A tryptophan on one helix of the target marked this binding site, with an arginine and a glutamate farther along the same helix and a set of strands nearby that mixed hydrophobic and acidic side chains. The target was RNA polymerase subunit sigma-70 from Actinomycetes, or possibly one domain of it, and the binder was a helical miniprotein of 94 residues. All structures and binding outcomes described here came from computation, and none was measured.

Target sequence: MAQVKRRPSAPRATLIGDVVGSRTFADRRALHRRVTAALASVAENAVDAPAFTVGDEFQGAYPTVGLAIDATLTLRLTLAPHVDVRFGLGWGAVTALDEESGIQDGPGWWAARAAIEWTAATQQQPGMTHVRTAFRNDTGAGADPRAVNAALMCRDHLLGSLDERSLRILAGMRAGRTKKELAMEEGISASAVSQRAGRSGLDLLLAVATELREL

Starting binder sequence: SEFKKFKKELKKLEEEYKKVAKEAKNFKSPEDIFEAIDQLKEIYKKLYRIIIKIDANKDLTEKEKDELYDSAENLLRAIKKENQKFSEKLEKMQ

Predicted structure:
Amino acid sequence: MAQVKRRPSAPRATLIGDVVGSRTFADRRALHRRVTAALASVAENAVDAPAFTVGDEFQGAYPTVGLAIDATLTLRLTLAPHVDVRFGLGWGAVTALDEESGIQDGPGWWAARAAIEWTAATQQQPGMTHVRTAFRNDTGAGADPRAVNAALMCRDHLLGSLDERSLRILAGMRAGRTKKELAMEEGISASAVSQRAGRSGLDLLLAVATELREL
Amino acid sequence: SEFKKFKKELKKLEEEYKKVAKEAKNFKSPEDIFEAIDQLKEIYKKLYRIIIKIDANKDLTEKEKDELYDSAENLLRAIKKENQKFSEKLEKMQ
Repeated sequence: MAQVKRRPSAPRATLIGDVVGSRTFADRRALHRRVTAALASVAENAVDAPAFTVGDEFQGAYPTVGLAIDATLTLRLTLAPHVDVRFGLGWGAVTALDEESGIQDGPGWWAARAAIEWTAATQQQPGMTHVRTAFRNDTGAGADPRAVNAALMCRDHLLGSLDERSLRILAGMRAGRTKKELAMEEGISASAVSQRAGRSGLDLLLAVATELREL
Repeated sequence: SEFKKFKKELKKLEEEYKKVAKEAKNFKSPEDIFEAIDQLKEIYKKLYRIIIKIDANKDLTEKEKDELYDSAENLLRAIKKENQKFSEKLEKMQ
């Protein structure tokens, strides 16, 4: 077989994700279908639409770190509470290994791999159990991993602390639904939705998502 | 040498991969295929850890790194293509 010549790209935001505890699911085919549907919802802004790679792991690439981060929030809210996912994000060059199959490698993917490995290890630590997302940038340019990871650890802690109703309300607010619409859907008053959005940090999470999306 | 160490590690992973691919040809249940997929994912993760260590290594020459990268990338392609075959086999079992 002729050796594939490396052709690095401009840097891209690489995303690797997998399902926390996938081996323990009773119906792994249903798990696969749910994740596939969720991945479709974050494909529009991707350079490489996220898709399964090996097992329950999926990979995609975005033009900016902010779009990759935004995709992680969408995936978590779409799959919550039944499917728990974690991520590693990278910023770096991507190399095509096989253009026909779309198989890739390169520093961007190595960064994302290191990030998801850190995420998986860190979520096992007391006090860090809600961590689900990490970012690595070995280029020295662009988004600062320290600042991004600080924001992501705080965001993930807030997300992991929400009850199911708050997660549904957050997802609805993010989709542009009014608090009145959400109140009717949840069977509570509009005032109760507004109070919950403040006390549970839903308004804060939306503001954080807006800032992170611009990275 | 660091080069011989990494070459041995990659060869070991290649043999693990071949065992999974060979055994999967005879599996008859979705559960057997999912076990093979889980094993393949572990080999895939180990391969990336080796690639990261090769990249970070200061004792390897650029020629040695290129040779190791070529070997690792060949295995990476094989693993991803085998996972696609496993997925197709699962679909046929419906």

The binder's second helix ran from the target's Arg23, Arg28 and Arg29, past Val54, to the tryptophan, Trp110, and its neighbours Arg113 and Glu117. The third helix faced the target's Arg6, Leu97 and Ile103 and the loop at Gly55. Each mutant carried one substitution in the binder and was compared with the best design so far, initially the starting sequence.

The first mutant, L76E, put an acid in place of a third-helix leucine that rested against the target's Asp105. With L76E, the predicted affinity of the binder for the target stayed about where it was. The glutamate only grazed the target's Ile103 and Gln104, while binder Ile52 and Ile79 picked up contacts with Trp110 and Val54. Gains like these may have offset the packing lost.

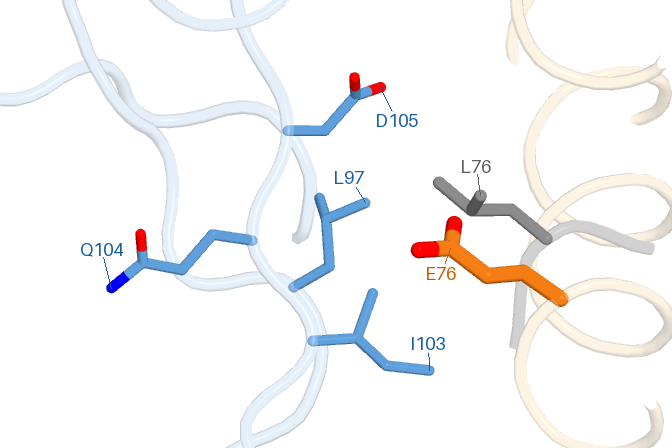
L76E near the target's Ile103, Gln104 and Asp105, with the old side chain gray, the new one orange and target residues blue. Dashes in these pictures mark polar contacts in a single prediction; a bond that most other predictions lack is treated as absent in the text.

E73N neutralized a glutamate that paired with the target's Arg6, lay against Leu97 and sat close to the like-charged Asp105. In this variant, modelled recognition of the target was intact. Asparagine kept only the Leu97 contact. Giving up an attraction and a repulsion together plausibly left the balance unchanged.

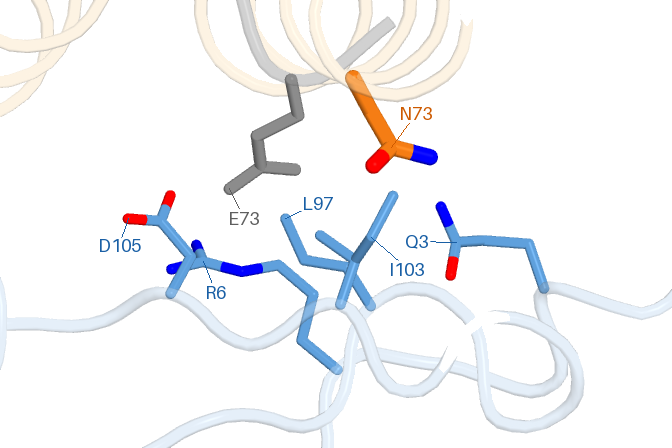
E73N with the target's Arg6, Leu97 and Asp105.

Q94N shortened the binder's C-terminal residue, which leaned on the target's Arg29. The calculation suggested that affinity would probably stay put. Asparagine hardly reached the arginine, so this contact at the end of the chain seemed to be worth little.

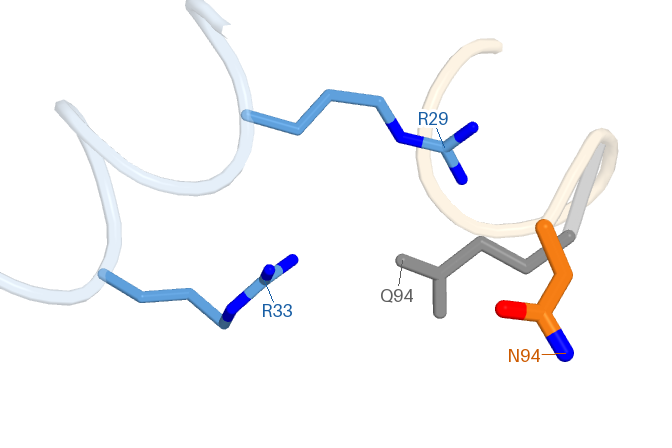
Q94N beside the target's Arg29 and Arg33.

F34L replaced a second-helix phenylalanine that lay against both Arg28 and Arg29 of the target. As a result of F34L, computed affinity decreased. Leucine touched Arg28 alone. An aromatic ring offers a broad face to arginine side chains, and the smaller, branched leucine probably could not cover both.

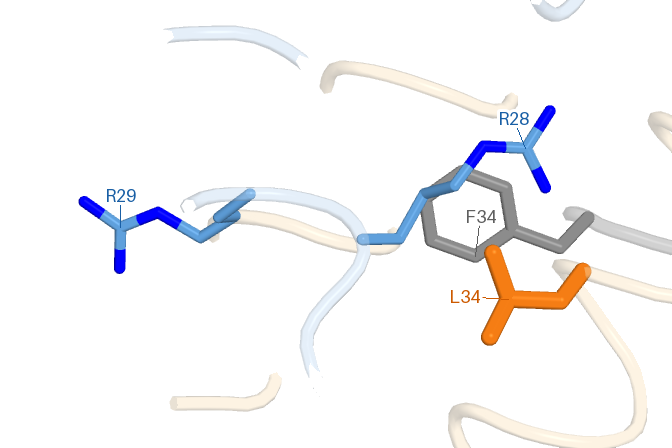
F34L with the target's Arg28 and Arg29.

K45Y introduced a ring at a second-helix lysine that only brushed the target's Arg113 and Glu117. For the modelled complex, this was an affinity-neutral change. Tyrosine hydrogen-bonded to the target's Asp18 and settled against Arg113, and binder Tyr44 and Tyr48 gained hydrogen bonds of their own. However, binder Lys41 lost its salt bridge to Asp18, so the new bonds may partly have been a trade.

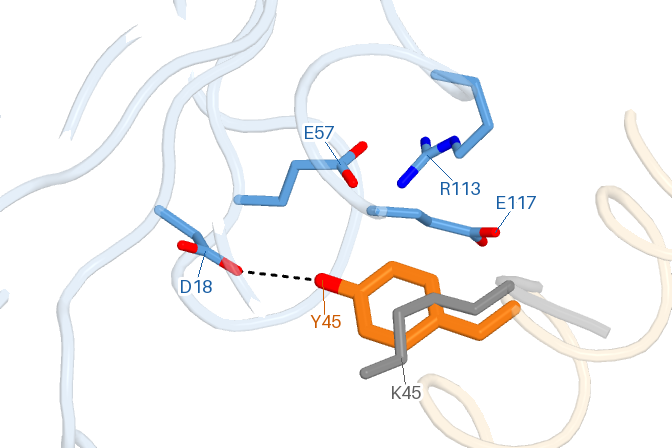
K45Y among the target's Asp18, Glu57, Arg113 and Glu117.

N83H altered a third-helix asparagine that hydrogen-bonded to the backbone of the target's Thr53 and Gly55 and touched Val54. With histidine there, predicted affinity remained much the same. All three interactions survived, presumably because the ring nitrogens of histidine can form hydrogen bonds much as an amide does.

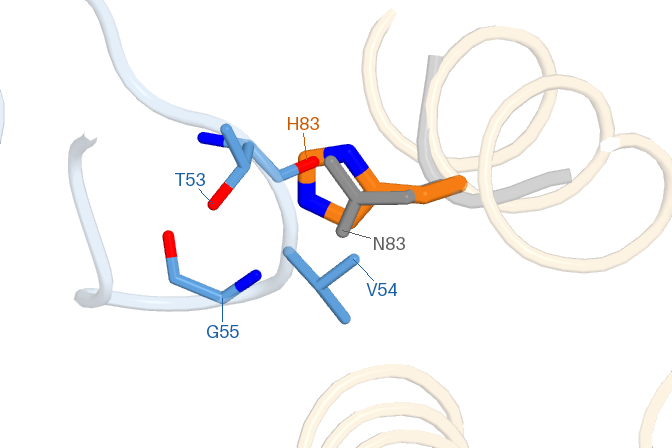
N83H at the target's Thr53, Val54 and Gly55.

K41M removed the charge from a second-helix lysine that formed salt bridges with the target's Asp18 and Asp56 and lay on Val54. In the K41M variant, computed recognition of the target was preserved. Methionine retained the Val54 contact and neither bridge. Charged groups must shed water to pair up, which may explain why these bridges brought little net benefit.

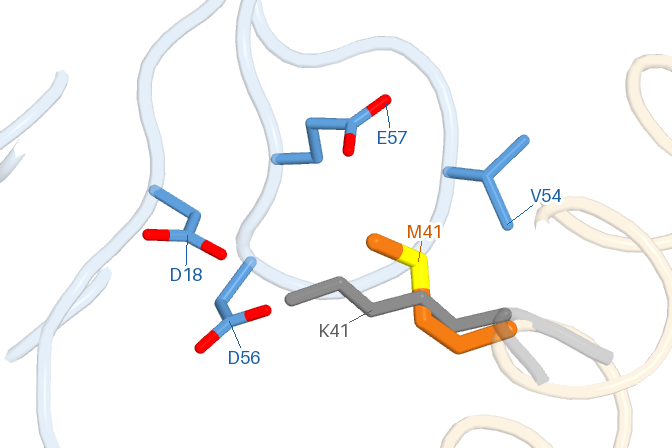
K41M near the target's Asp18, Val54 and Asp56.

N83M returned to the asparagine bonded to the target's Thr53 and Gly55, this time with a nonpolar side chain. Affinity was expected to decrease. Methionine still touched Val54 but made neither backbone hydrogen bond. Since histidine had kept the bonds and been tolerated, they were the likely requirement here.

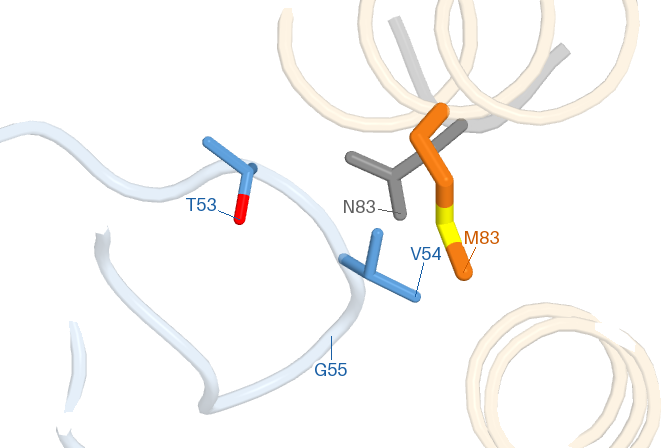
N83M at the target's Thr53, Val54 and Gly55.

D55H changed an aspartate, late in the second helix, that sat against the target's Trp110. As a result of D55H, predicted affinity increased. Histidine also lay against the tryptophan, and binder Ile52 gained a contact with the target's Ala114. A largely neutral aromatic ring is probably a better neighbour for an indole than a carboxylate, which prefers water. This mutant became the best design so far, and His55 was carried forward.

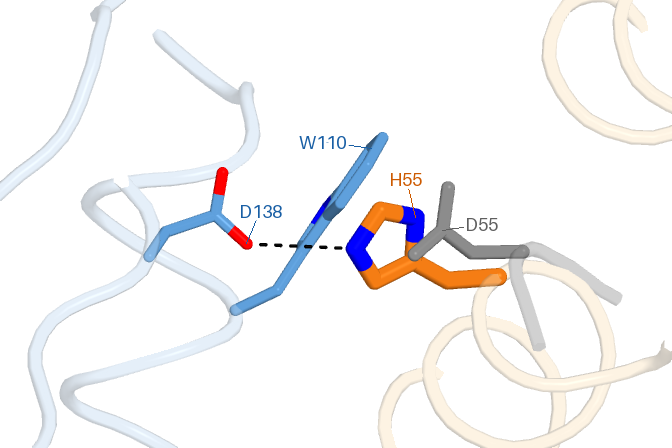
D55H with the target's Trp110 and Asp138.

N74H replaced a third-helix asparagine that had no lasting contact with the target. In the model, it was an affinity-reducing change. Histidine made no lasting contact either, so the interface did not explain the loss, and the substitution was dropped.

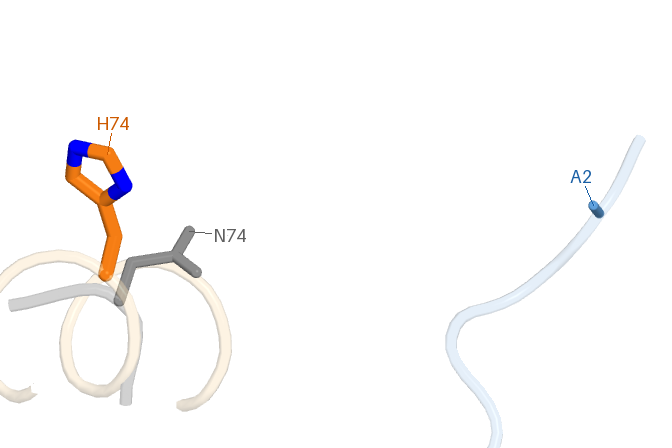
N74H and the target's Ala2.

R49K exchanged one positive side chain for another where the second helix formed a salt bridge with the target's Glu117. With R49K, the computed affinity of the binder fell. Lysine scarcely touched the glutamate. Charge alone was apparently insufficient, and the pairing probably depended on arginine's longer reach and forked tip.

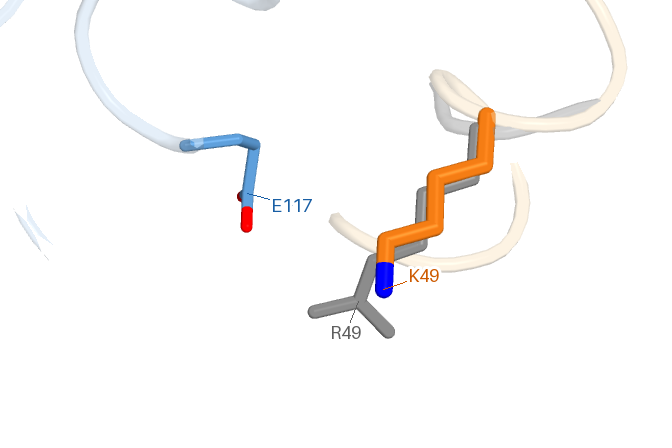
R49K opposite the target's Glu117.

Y69M took out a third-helix tyrosine that rested on the target's Arg6 and Trp110. In this variant, predicted recognition of the target was better. Methionine only skimmed the target's Asp105, and binder Tyr48 and Ile51 lost their hold on Trp110, as did Ile52 on Ala114. Meanwhile, binder Leu76 reached Ile103 and Arg77 formed a salt bridge with Asp98. Removing the bulky ring may have let the third helix settle against the strands, though the contacts gave no clear explanation. The best design so far now carried both D55H and Y69M.

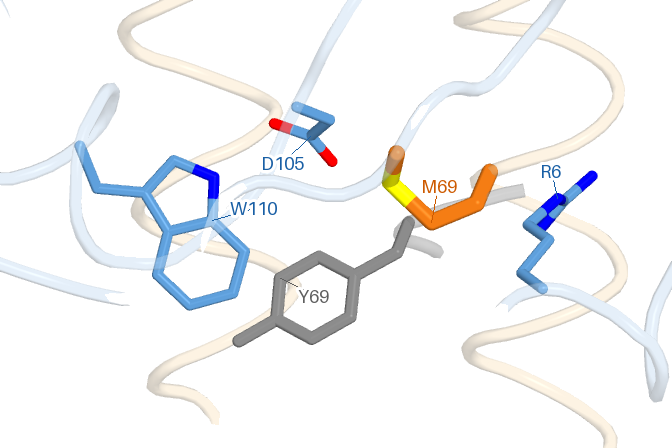
Y69M with the target's Arg6, Asp105 and Trp110.

F34Q placed a polar side chain at the phenylalanine spanning the target's Arg28 and Arg29. The prediction was that affinity would decrease. Like leucine before it, glutamine kept Arg28 and lost Arg29. The same result from a nonpolar and a polar replacement pointed to the ring's size and shape as the useful properties.

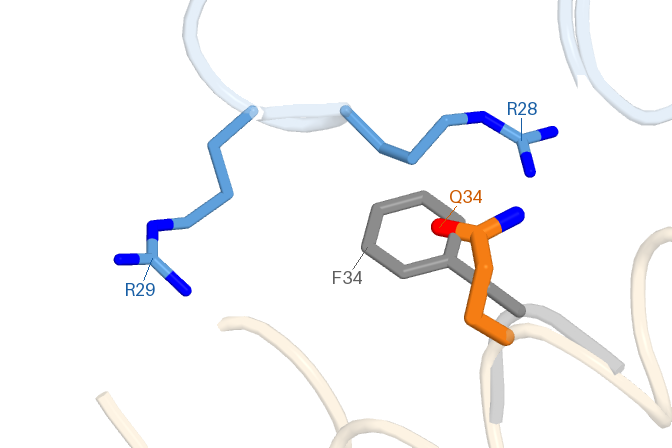
F34Q with the target's Arg28 and Arg29.

R77V shortened the third-helix arginine that now paired with the target's Asp98 and lay across Ile103. After this substitution, modelled affinity held. Valine gave up the salt bridge but touched both Leu97 and Ile103, and binder Tyr48 regained Trp110. Hydrophobic contact seemed able to stand in for the charge pair, but with no clear gain, Arg77 stayed.

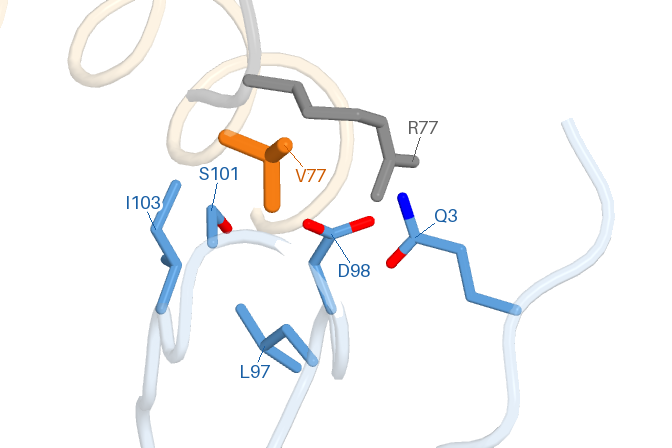
R77V near the target's Leu97, Asp98 and Ile103.

L40E put a charge on a second-helix leucine that, in the best design so far, nestled against the target's Val54. This was computed to be an affinity-reducing change. Glutamate made only glancing contact with the valine, and binder Asn83 lost its hydrogen bond to the Thr53 backbone. A carboxylate probably suited this hydrophobic spot poorly and disturbed the bonding next door.

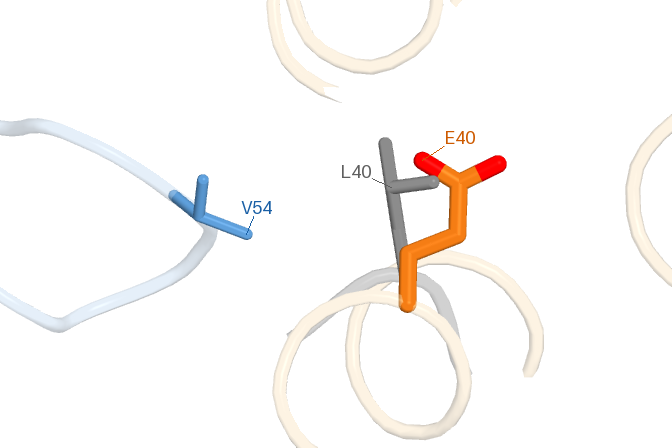
L40E beside the target's Val54.

L90K replaced a leucine, late in the third helix, that by now barely reached the target's Arg29. With L90K, predicted affinity fell. A backbone hydrogen bond to Arg29 appeared, but binder Leu40 lost contact with Val54 and Tyr48 with Arg113. Those losses, or the added positive charge near an arginine-rich patch, may have outweighed the bond.

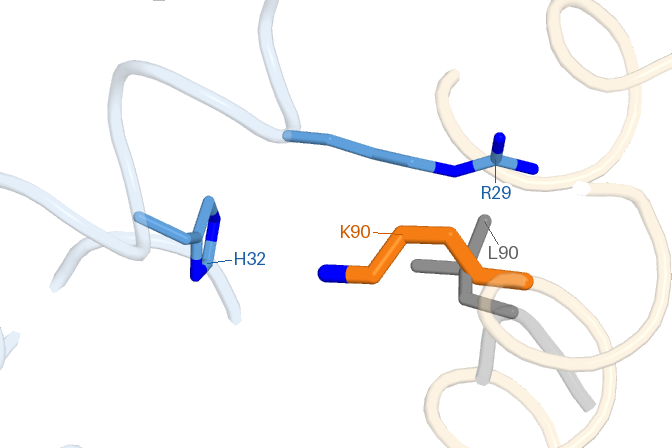
L90K with the target's Arg29 and His32.

K41R enlarged the lysine that bridged the target's Asp18 and Asp56. In the K41R variant, modelled recognition of the target was poorer. Arginine kept both bridges, and binder Asp70 and Glu73 gained pairings with the target's Lys5, but the new side chain came close to the target's Arg86. That repulsion was a plausible cause, and one that the tolerated, uncharged methionine would have escaped.

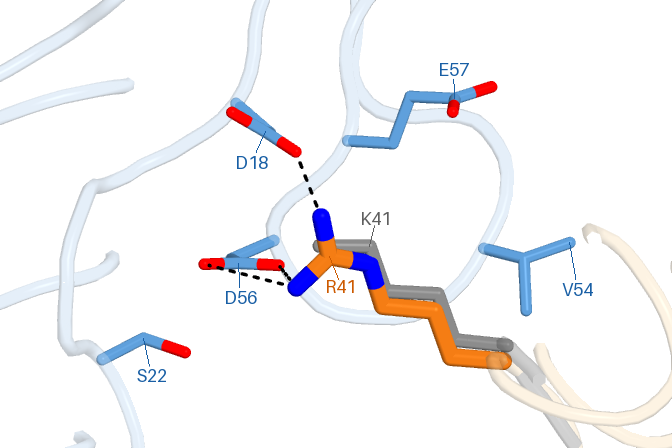
K41R near the target's Asp18, Val54 and Asp56.

R77I put isoleucine at the arginine that contacted the target's Asp98 and Ile103. Affinity was expected to stay about the same. Like valine, isoleucine exchanged the salt bridge for contact with Leu97 and kept Ile103, again suggesting that either kind of interaction would serve. Arg77 was retained.

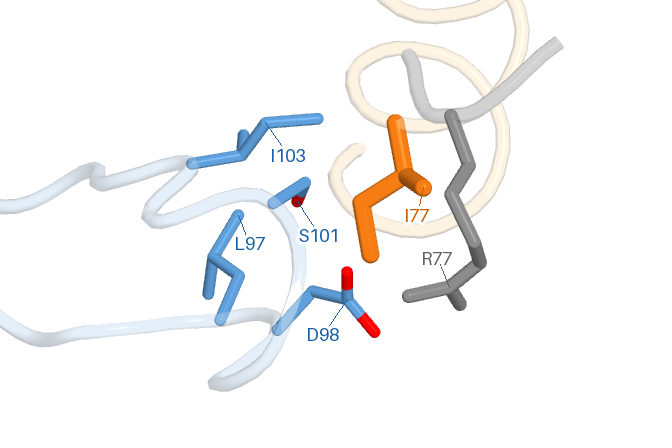
R77I near the target's Leu97, Asp98 and Ile103.

The best design overall combined D55H and Y69M. Its predicted binding was far better than that of the starting design, and its interface was modelled with confidence. In this complex, binder His55 both lay against the target's Trp110 and hydrogen-bonded to Asp105.

Final binder sequence: SEFKKFKKELKKLEEEYKKVAKEAKNFKSPEDIFEAIDQLKEIYKKLYRIIIKIHANKDLTEKEKDELMDSAENLLRAIKKENQKFSEKLEKMQ

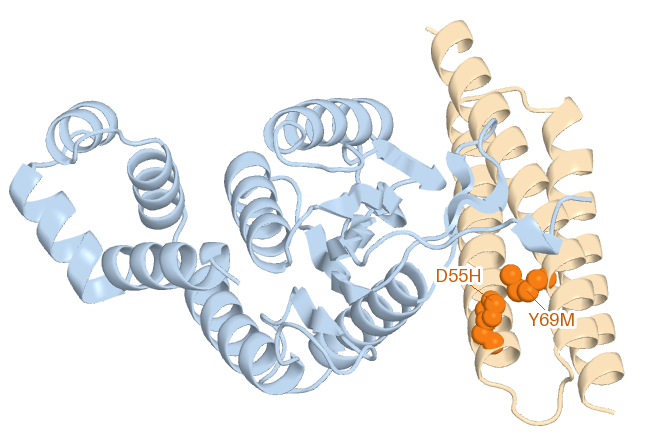
The whole final complex, with the target pale blue, the binder pale orange and the side chains that differ from the start as orange spheres.

For this target, the predictions favored histidine over aspartate at binder position 55, against Trp110, and methionine over tyrosine at position 69. They also favored keeping an aromatic ring at 34 across the target's Arg28 and Arg29, a hydrophobic side chain at 40 against Val54, and arginine at 49 to reach Glu117. Position 83 called for a side chain able to hydrogen-bond to the backbone of Thr53 and Gly55, either asparagine or histidine. There was more freedom at 77, where arginine or a branched hydrophobic residue could cover the target's Ile103, and the salt bridges from 41, 73 and 77 each appeared dispensable.

The predictions argued against leucine or glutamine at 34, an acid at 40, arginine at 41 near the target's Arg86, lysine at 49 or 90, methionine at 83 and, for no evident reason, histidine at 74. Extra contacts did not reliably improve predicted binding, and matching each side chain's shape and chemistry to its patch of the target seemed to matter more.